The target is a Planococcus protein annotated as a molybdate metabolism regulator, possibly just one domain of it. The site is mostly a face of beta strands, with two short loops and the edge of a helix, and the binder is a 122-residue nanobody.

Target sequence: MEKSLVCITAYSNKFWKIKAQGNVFIVLYGKIGSGGSVNTKEFPSEELCLKEAYKLIDSKLKKGYRESDQEEEWSSRFSQKLDNLK

Starting nanobody: EVQLQASGGGFVQPGGSLRLSCAASGSGSSLRTVGWFRQAPGKEREFVSAIIAGSREISYYADSVKGRFTISRDNSKNTVYLQMNSLRAEDTATYYCAPNKNMNPNGGPDYWGQGTQVTVSS

Numbering runs straight along each chain, with no antibody scheme. All structures and binding outcomes here come from a prediction model, and none is measured. Each candidate is compared with the parent sequence, meaning the best design up to that point.

The first candidate is N100->G in CDR3, where the asparagine only grazes target T40. The swap leaves the predicted hold on the target tighter. Glycine makes no steady contact itself, but binder N102 gains a hydrogen bond to target N39, and binder R56 now rests against target Q21. A more flexible backbone may let the loop settle better. G100 goes into the parent sequence.

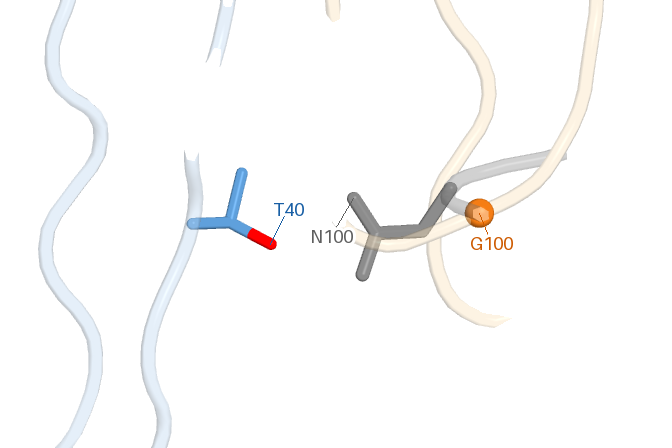
N100->G beside target T40, with the old side chain gray, the new one orange and target residues blue. Throughout, dashed lines are the polar contacts of just the one model drawn; the text follows the consensus of the predictions, so the two can differ.

Next is E57->N in CDR2, where the glutamate's backbone hydrogen-bonds to target Q21. The predicted verdict is greatly reduced binding, and no reliable complex emerges. Asparagine could offer the same backbone bond, so the contacts don't explain this. Glutamate's charge or its effect on loop shape may matter. E57 stays.

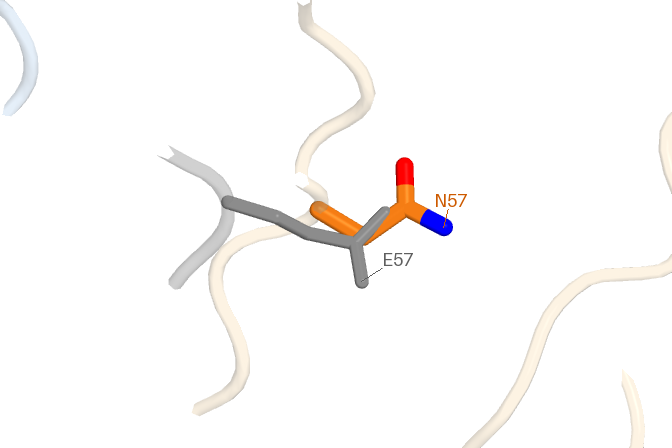
E57->N, with no target residue near enough to draw.

P105->V replaces a CDR3 proline lying against target G36 and S37. Computationally, this candidate binds less well than the parent sequence. Valine keeps G36 but loses S37, and binder F37 comes away from target V38. The proline ring probably holds the loop in a shape that fits here, and it is retained.

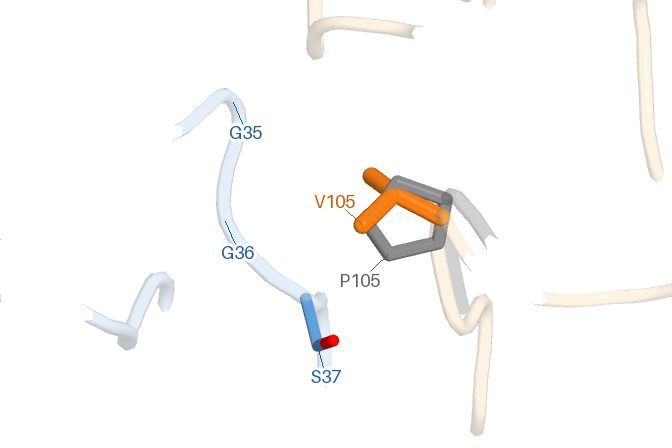
P105->V near target G35, G36 and S37.

I58->Q changes a CDR2 isoleucine nestled among target K19, Q21 and V24. The modelled hold is far looser, with no trustworthy placement of the binder. Isoleucine likely covers the valine and the carbon stretches of the other two side chains, a poor setting for a polar amide. The swap is dropped.

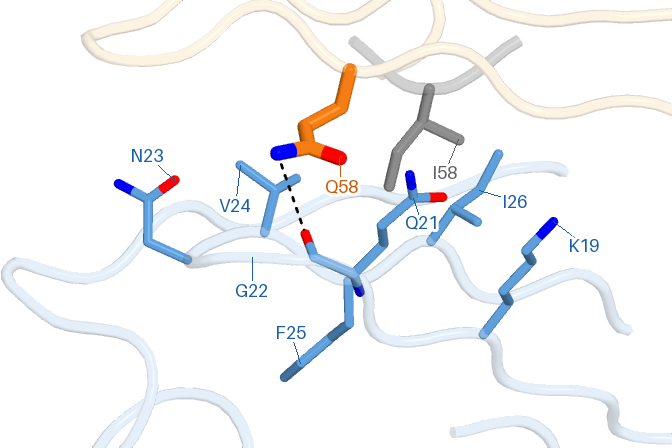
I58->Q with target K19 and the stretch from Q21 to I26.

G54->R and R56->V come together in CDR2. The glycine just brushes target N23 and V24, while the arginine lies against target Q21 and G22 and forms a salt bridge with target E46. The computed verdict is much weaker binding, and the pair is discarded. No dependable pose remains to inspect. Crowding at 54 and the missing salt bridge at 56 are both plausible causes, which this candidate cannot separate.

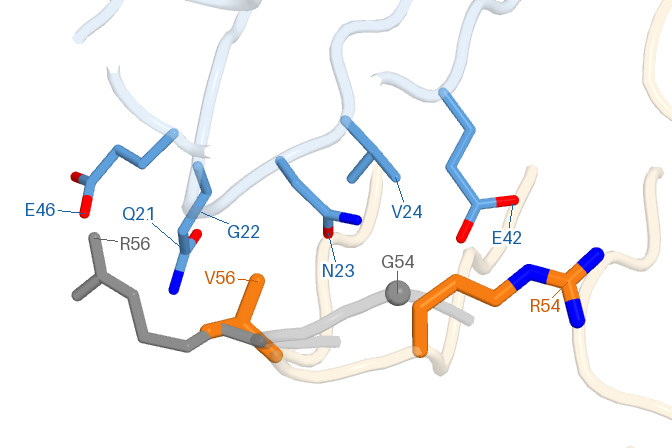
G54->R and R56->V with target Q21 through V24, E42 and E46.

Another CDR2 pair is I52->D with S55->K. The isoleucine sits on target V24, I26 and T40. The serine nestles against target N23, shares hydrogen bonds with it and also bonds to target E46. In the model, this binder compares very unfavorably with the parent sequence and finds no convincing pose. Burying a carboxylate on a greasy patch should be costly, as should disturbing short polar contacts, but either swap could be responsible. Neither is kept.

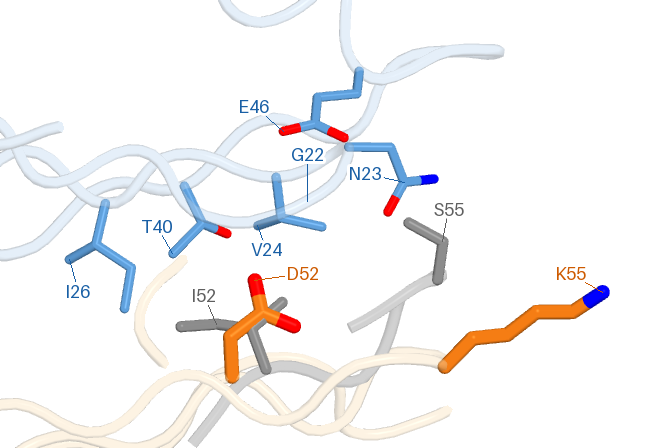
I52->D and S55->K with target G22, N23, V24, I26, T40 and E46.

S55->T changes that same serine, the partner of target N23 and E46, on its own. The predicted grip is tighter. Threonine preserves all the serine's contacts, and binder I58 extends its packing to target F25 and I26. The likely explanation is that the hydroxyl keeps doing its job while the added methyl steadies the loop. T55 joins the parent sequence.

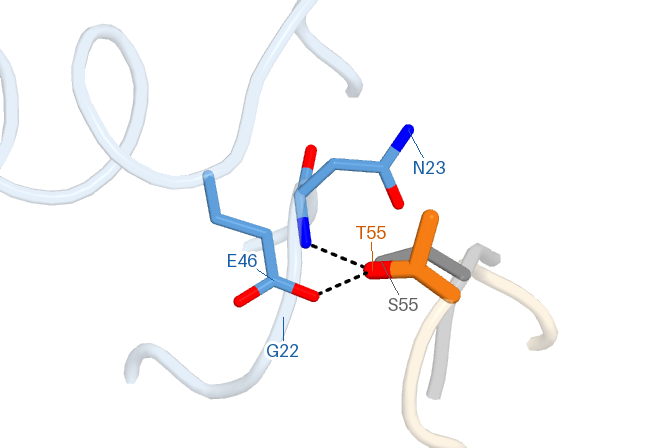
S55->T beside target G22, N23 and E46.

N102->D alters the CDR3 asparagine that hydrogen-bonds to target N39. The modelled verdict is reduced binding. Aspartate still bonds to N39, so no lost contact accounts for it. A charged group may simply pay more to shed water than a neutral amide does. N102 remains.

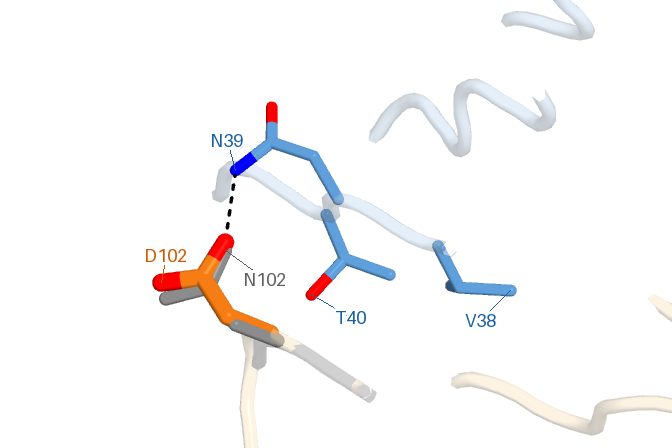
N102->D with target V38, N39 and T40.

R56->S shortens the CDR2 arginine, which in the current parent sequence leans on target Q21 and G22 without a steady salt bridge. Computationally, the candidate binds far worse. Serine only skims target Q21, G22 and V24. Binder T55 loses its bond to target E46, and binder I58 gains target A20 but gives up F25 and I26. The long side chain seems to help seat the whole loop, and it stays.

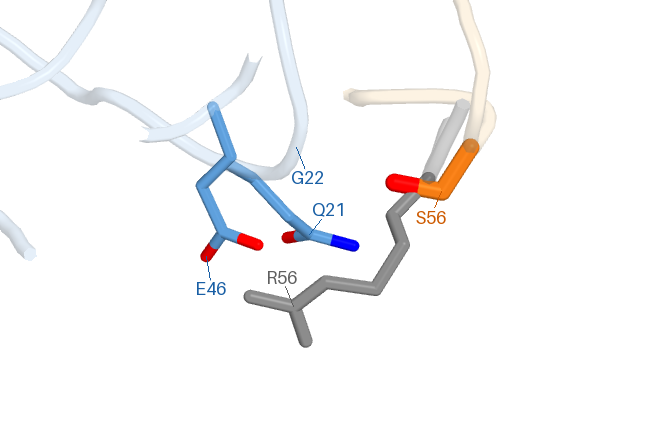
R56->S near target Q21, G22 and E46.

T55->K replaces the threonine that bonds to target N23 and E46. It leaves the computed hold much looser. Lysine still touches N23 and bonds to it through its own backbone, but the other hydrogen bonds go, as does the packing of binder I58 on target F25 and I26. An opposite charge to target E46 is apparently no substitute for a short, well-placed hydroxyl. T55 is kept.

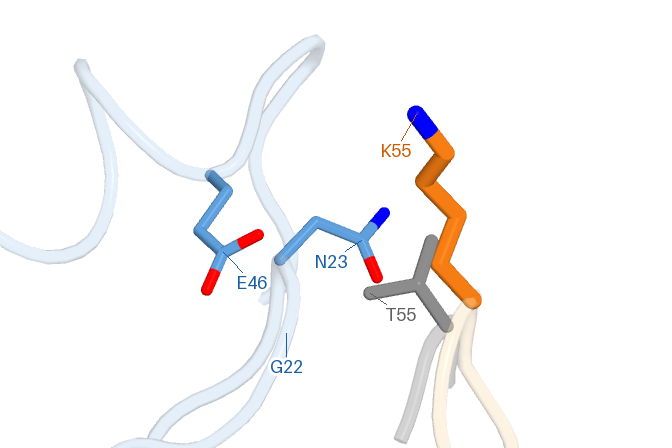
T55->K beside target G22, N23 and E46.

G107->R is at a CDR3 position with no steady target contact. The predicted verdict is improved binding. Arginine makes no lasting contact either, so the interface offers no explanation, though loop shape or longer-range electrostatics could contribute. R107 is carried forward.

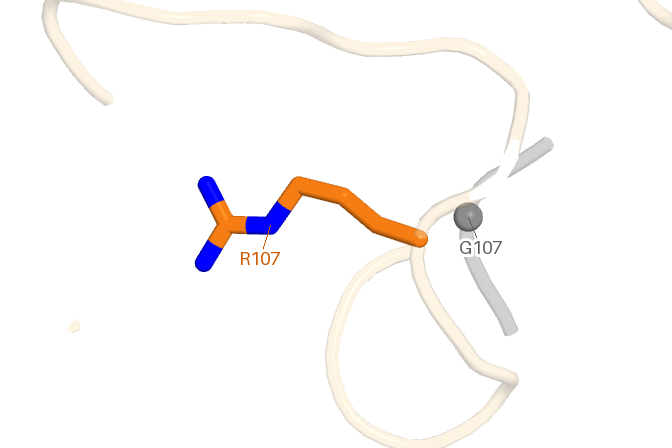
G107->R, with no target residue close enough to show.

The following candidate combines G28->T in CDR1 with K101->T in CDR3. The glycine has no steady partner, while the lysine's backbone hydrogen-bonds to target T40. In the calculation, this binder compares favorably with the parent sequence. T28 remains clear of the target, and T101 keeps the backbone-to-backbone bond with T40 while losing the other bond to it. Threonine's liking for extended backbone might help this strand-like pairing, but neither swap can be credited alone. Both are adopted.

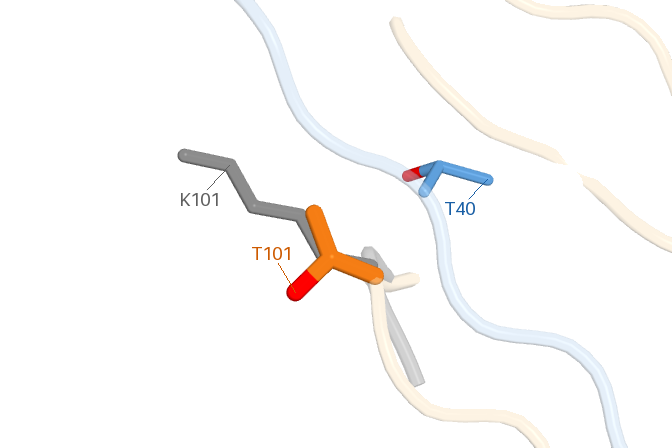
K101->T beside target T40.

E57->K reverses the charge of the CDR2 glutamate whose backbone bonds to target Q21. The expected hold is far looser. Lysine has no steady target contact, and binder I58 slips off target F25. Since neutral asparagine also fares badly, the loss of glutamate may matter more than the added positive charge, perhaps through loop shape. The parent sequence keeps E57.

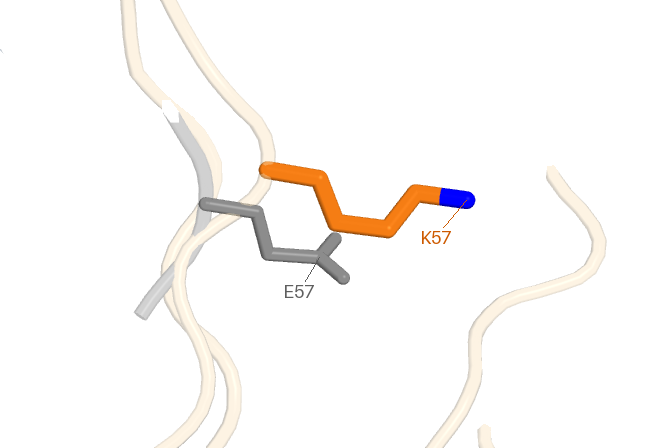
E57->K, with no target residue within drawing range.

T55->D changes the threonine again, whose hydrogen bonds in this parent sequence all go to target N23. The computed verdict is reduced binding. Aspartate keeps its backbone bond and its packing with N23 but loses the other bonds, and binder I58 leaves target F25 and I26. Like lysine, it cannot mimic a small hydroxyl, and nearby target E46 may repel it. T55 stays.

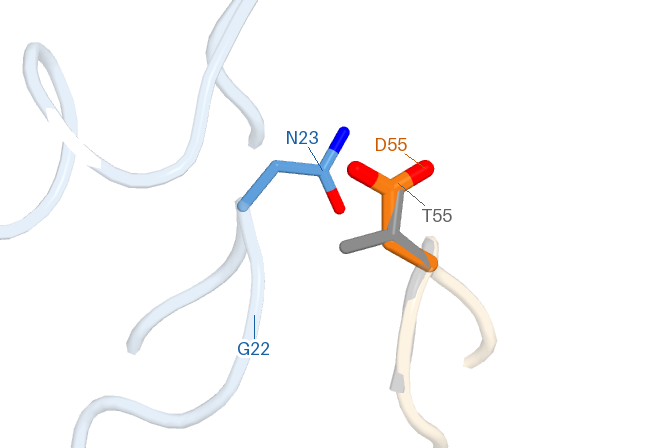
T55->D beside target G22 and N23.

G54->L adds a side chain to the CDR2 glycine that lightly touches target N23 and V24. Computationally, binding is much poorer than with the parent sequence. Leucine reaches target E42 and binder T101 packs against target T40, but binder T55 loses its packing and its backbone-involving bonds with target N23. Bulk here probably pushes the turn out of place, which would also fit the earlier candidate carrying R54. Glycine is retained.

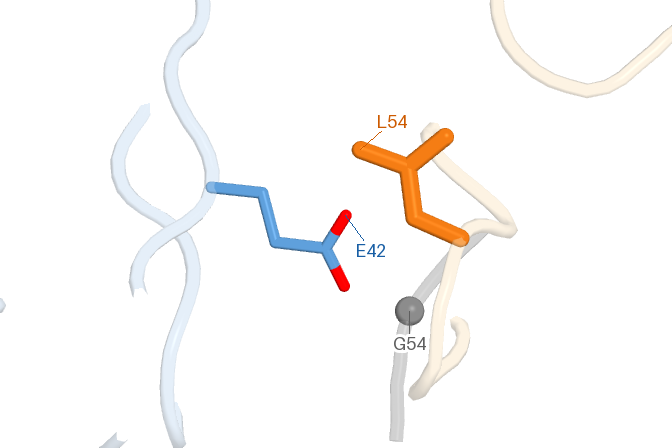
G54->L near target E42, with the old binder laid onto the new pose.

R56->S now comes up in the updated parent sequence, where the arginine touches target Q21 and G22 and does form the salt bridge with target E46. The predicted hold is far looser. Serine barely reaches Q21 and G22, the bridge is gone, and binder I58 again loses target F25 and I26. The penalty appears with or without a steady bridge in the parent sequence, suggesting that arginine's reach and packing matter beyond that one bond. R56 stays.

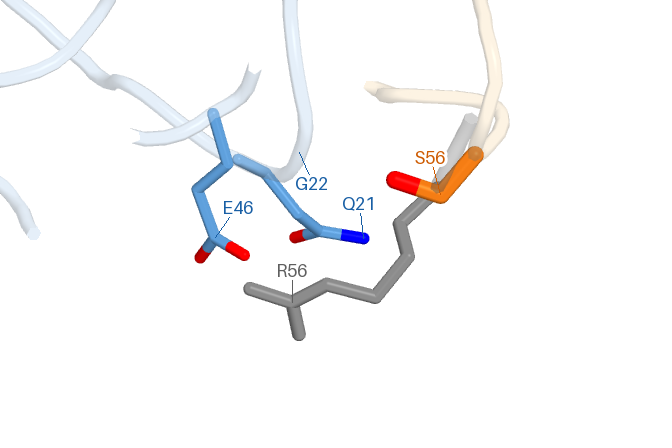
R56->S in the updated binder, near target Q21, G22 and E46.

The best design overall carries G28->T, S55->T, N100->G, K101->T and G107->R. It is predicted to bind far better than the starting nanobody, with a confidently modelled interface.

Final nanobody: EVQLQASGGGFVQPGGSLRLSCAASGSTSSLRTVGWFRQAPGKEREFVSAIIAGTREISYYADSVKGRFTISRDNSKNTVYLQMNSLRAEDTATYYCAPGTNMNPNRGPDYWGQGTQVTVSS

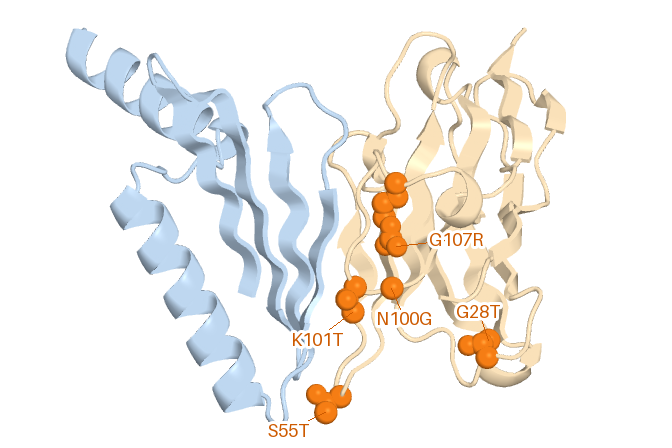
The whole final complex, with the target pale blue, the binder pale orange and side chains that differ from the start as orange spheres.

What the predictions favor against this target is, above all, a well-seated CDR2. That means hydrophobic side chains at binder I52 and I58 over target V24 and I26, glycine at 54, threonine at 55 to bond with target N23, glutamate at 57, and arginine at 56 reaching across target Q21 and G22 toward target E46. The case for I52 rests on its contacts and one paired swap.

In CDR3, the predictions favor glycine at 100, a neutral amide at 102 and proline at 105, with the backbones of binder T101 and M103 pairing with target T40 and V38. R107 helps for unclear reasons. Binder F47 and Y60 cover target L28, while binder R32, D63 and K66 form salt bridges with target E42, K17 and E2 respectively, though none of those five is tested by a swap.

The modelled results argue against polar groups on the hydrophobic patch, bulk at 54, either charge at 55, a short side chain at 56, replacing E57, and an acid at 102.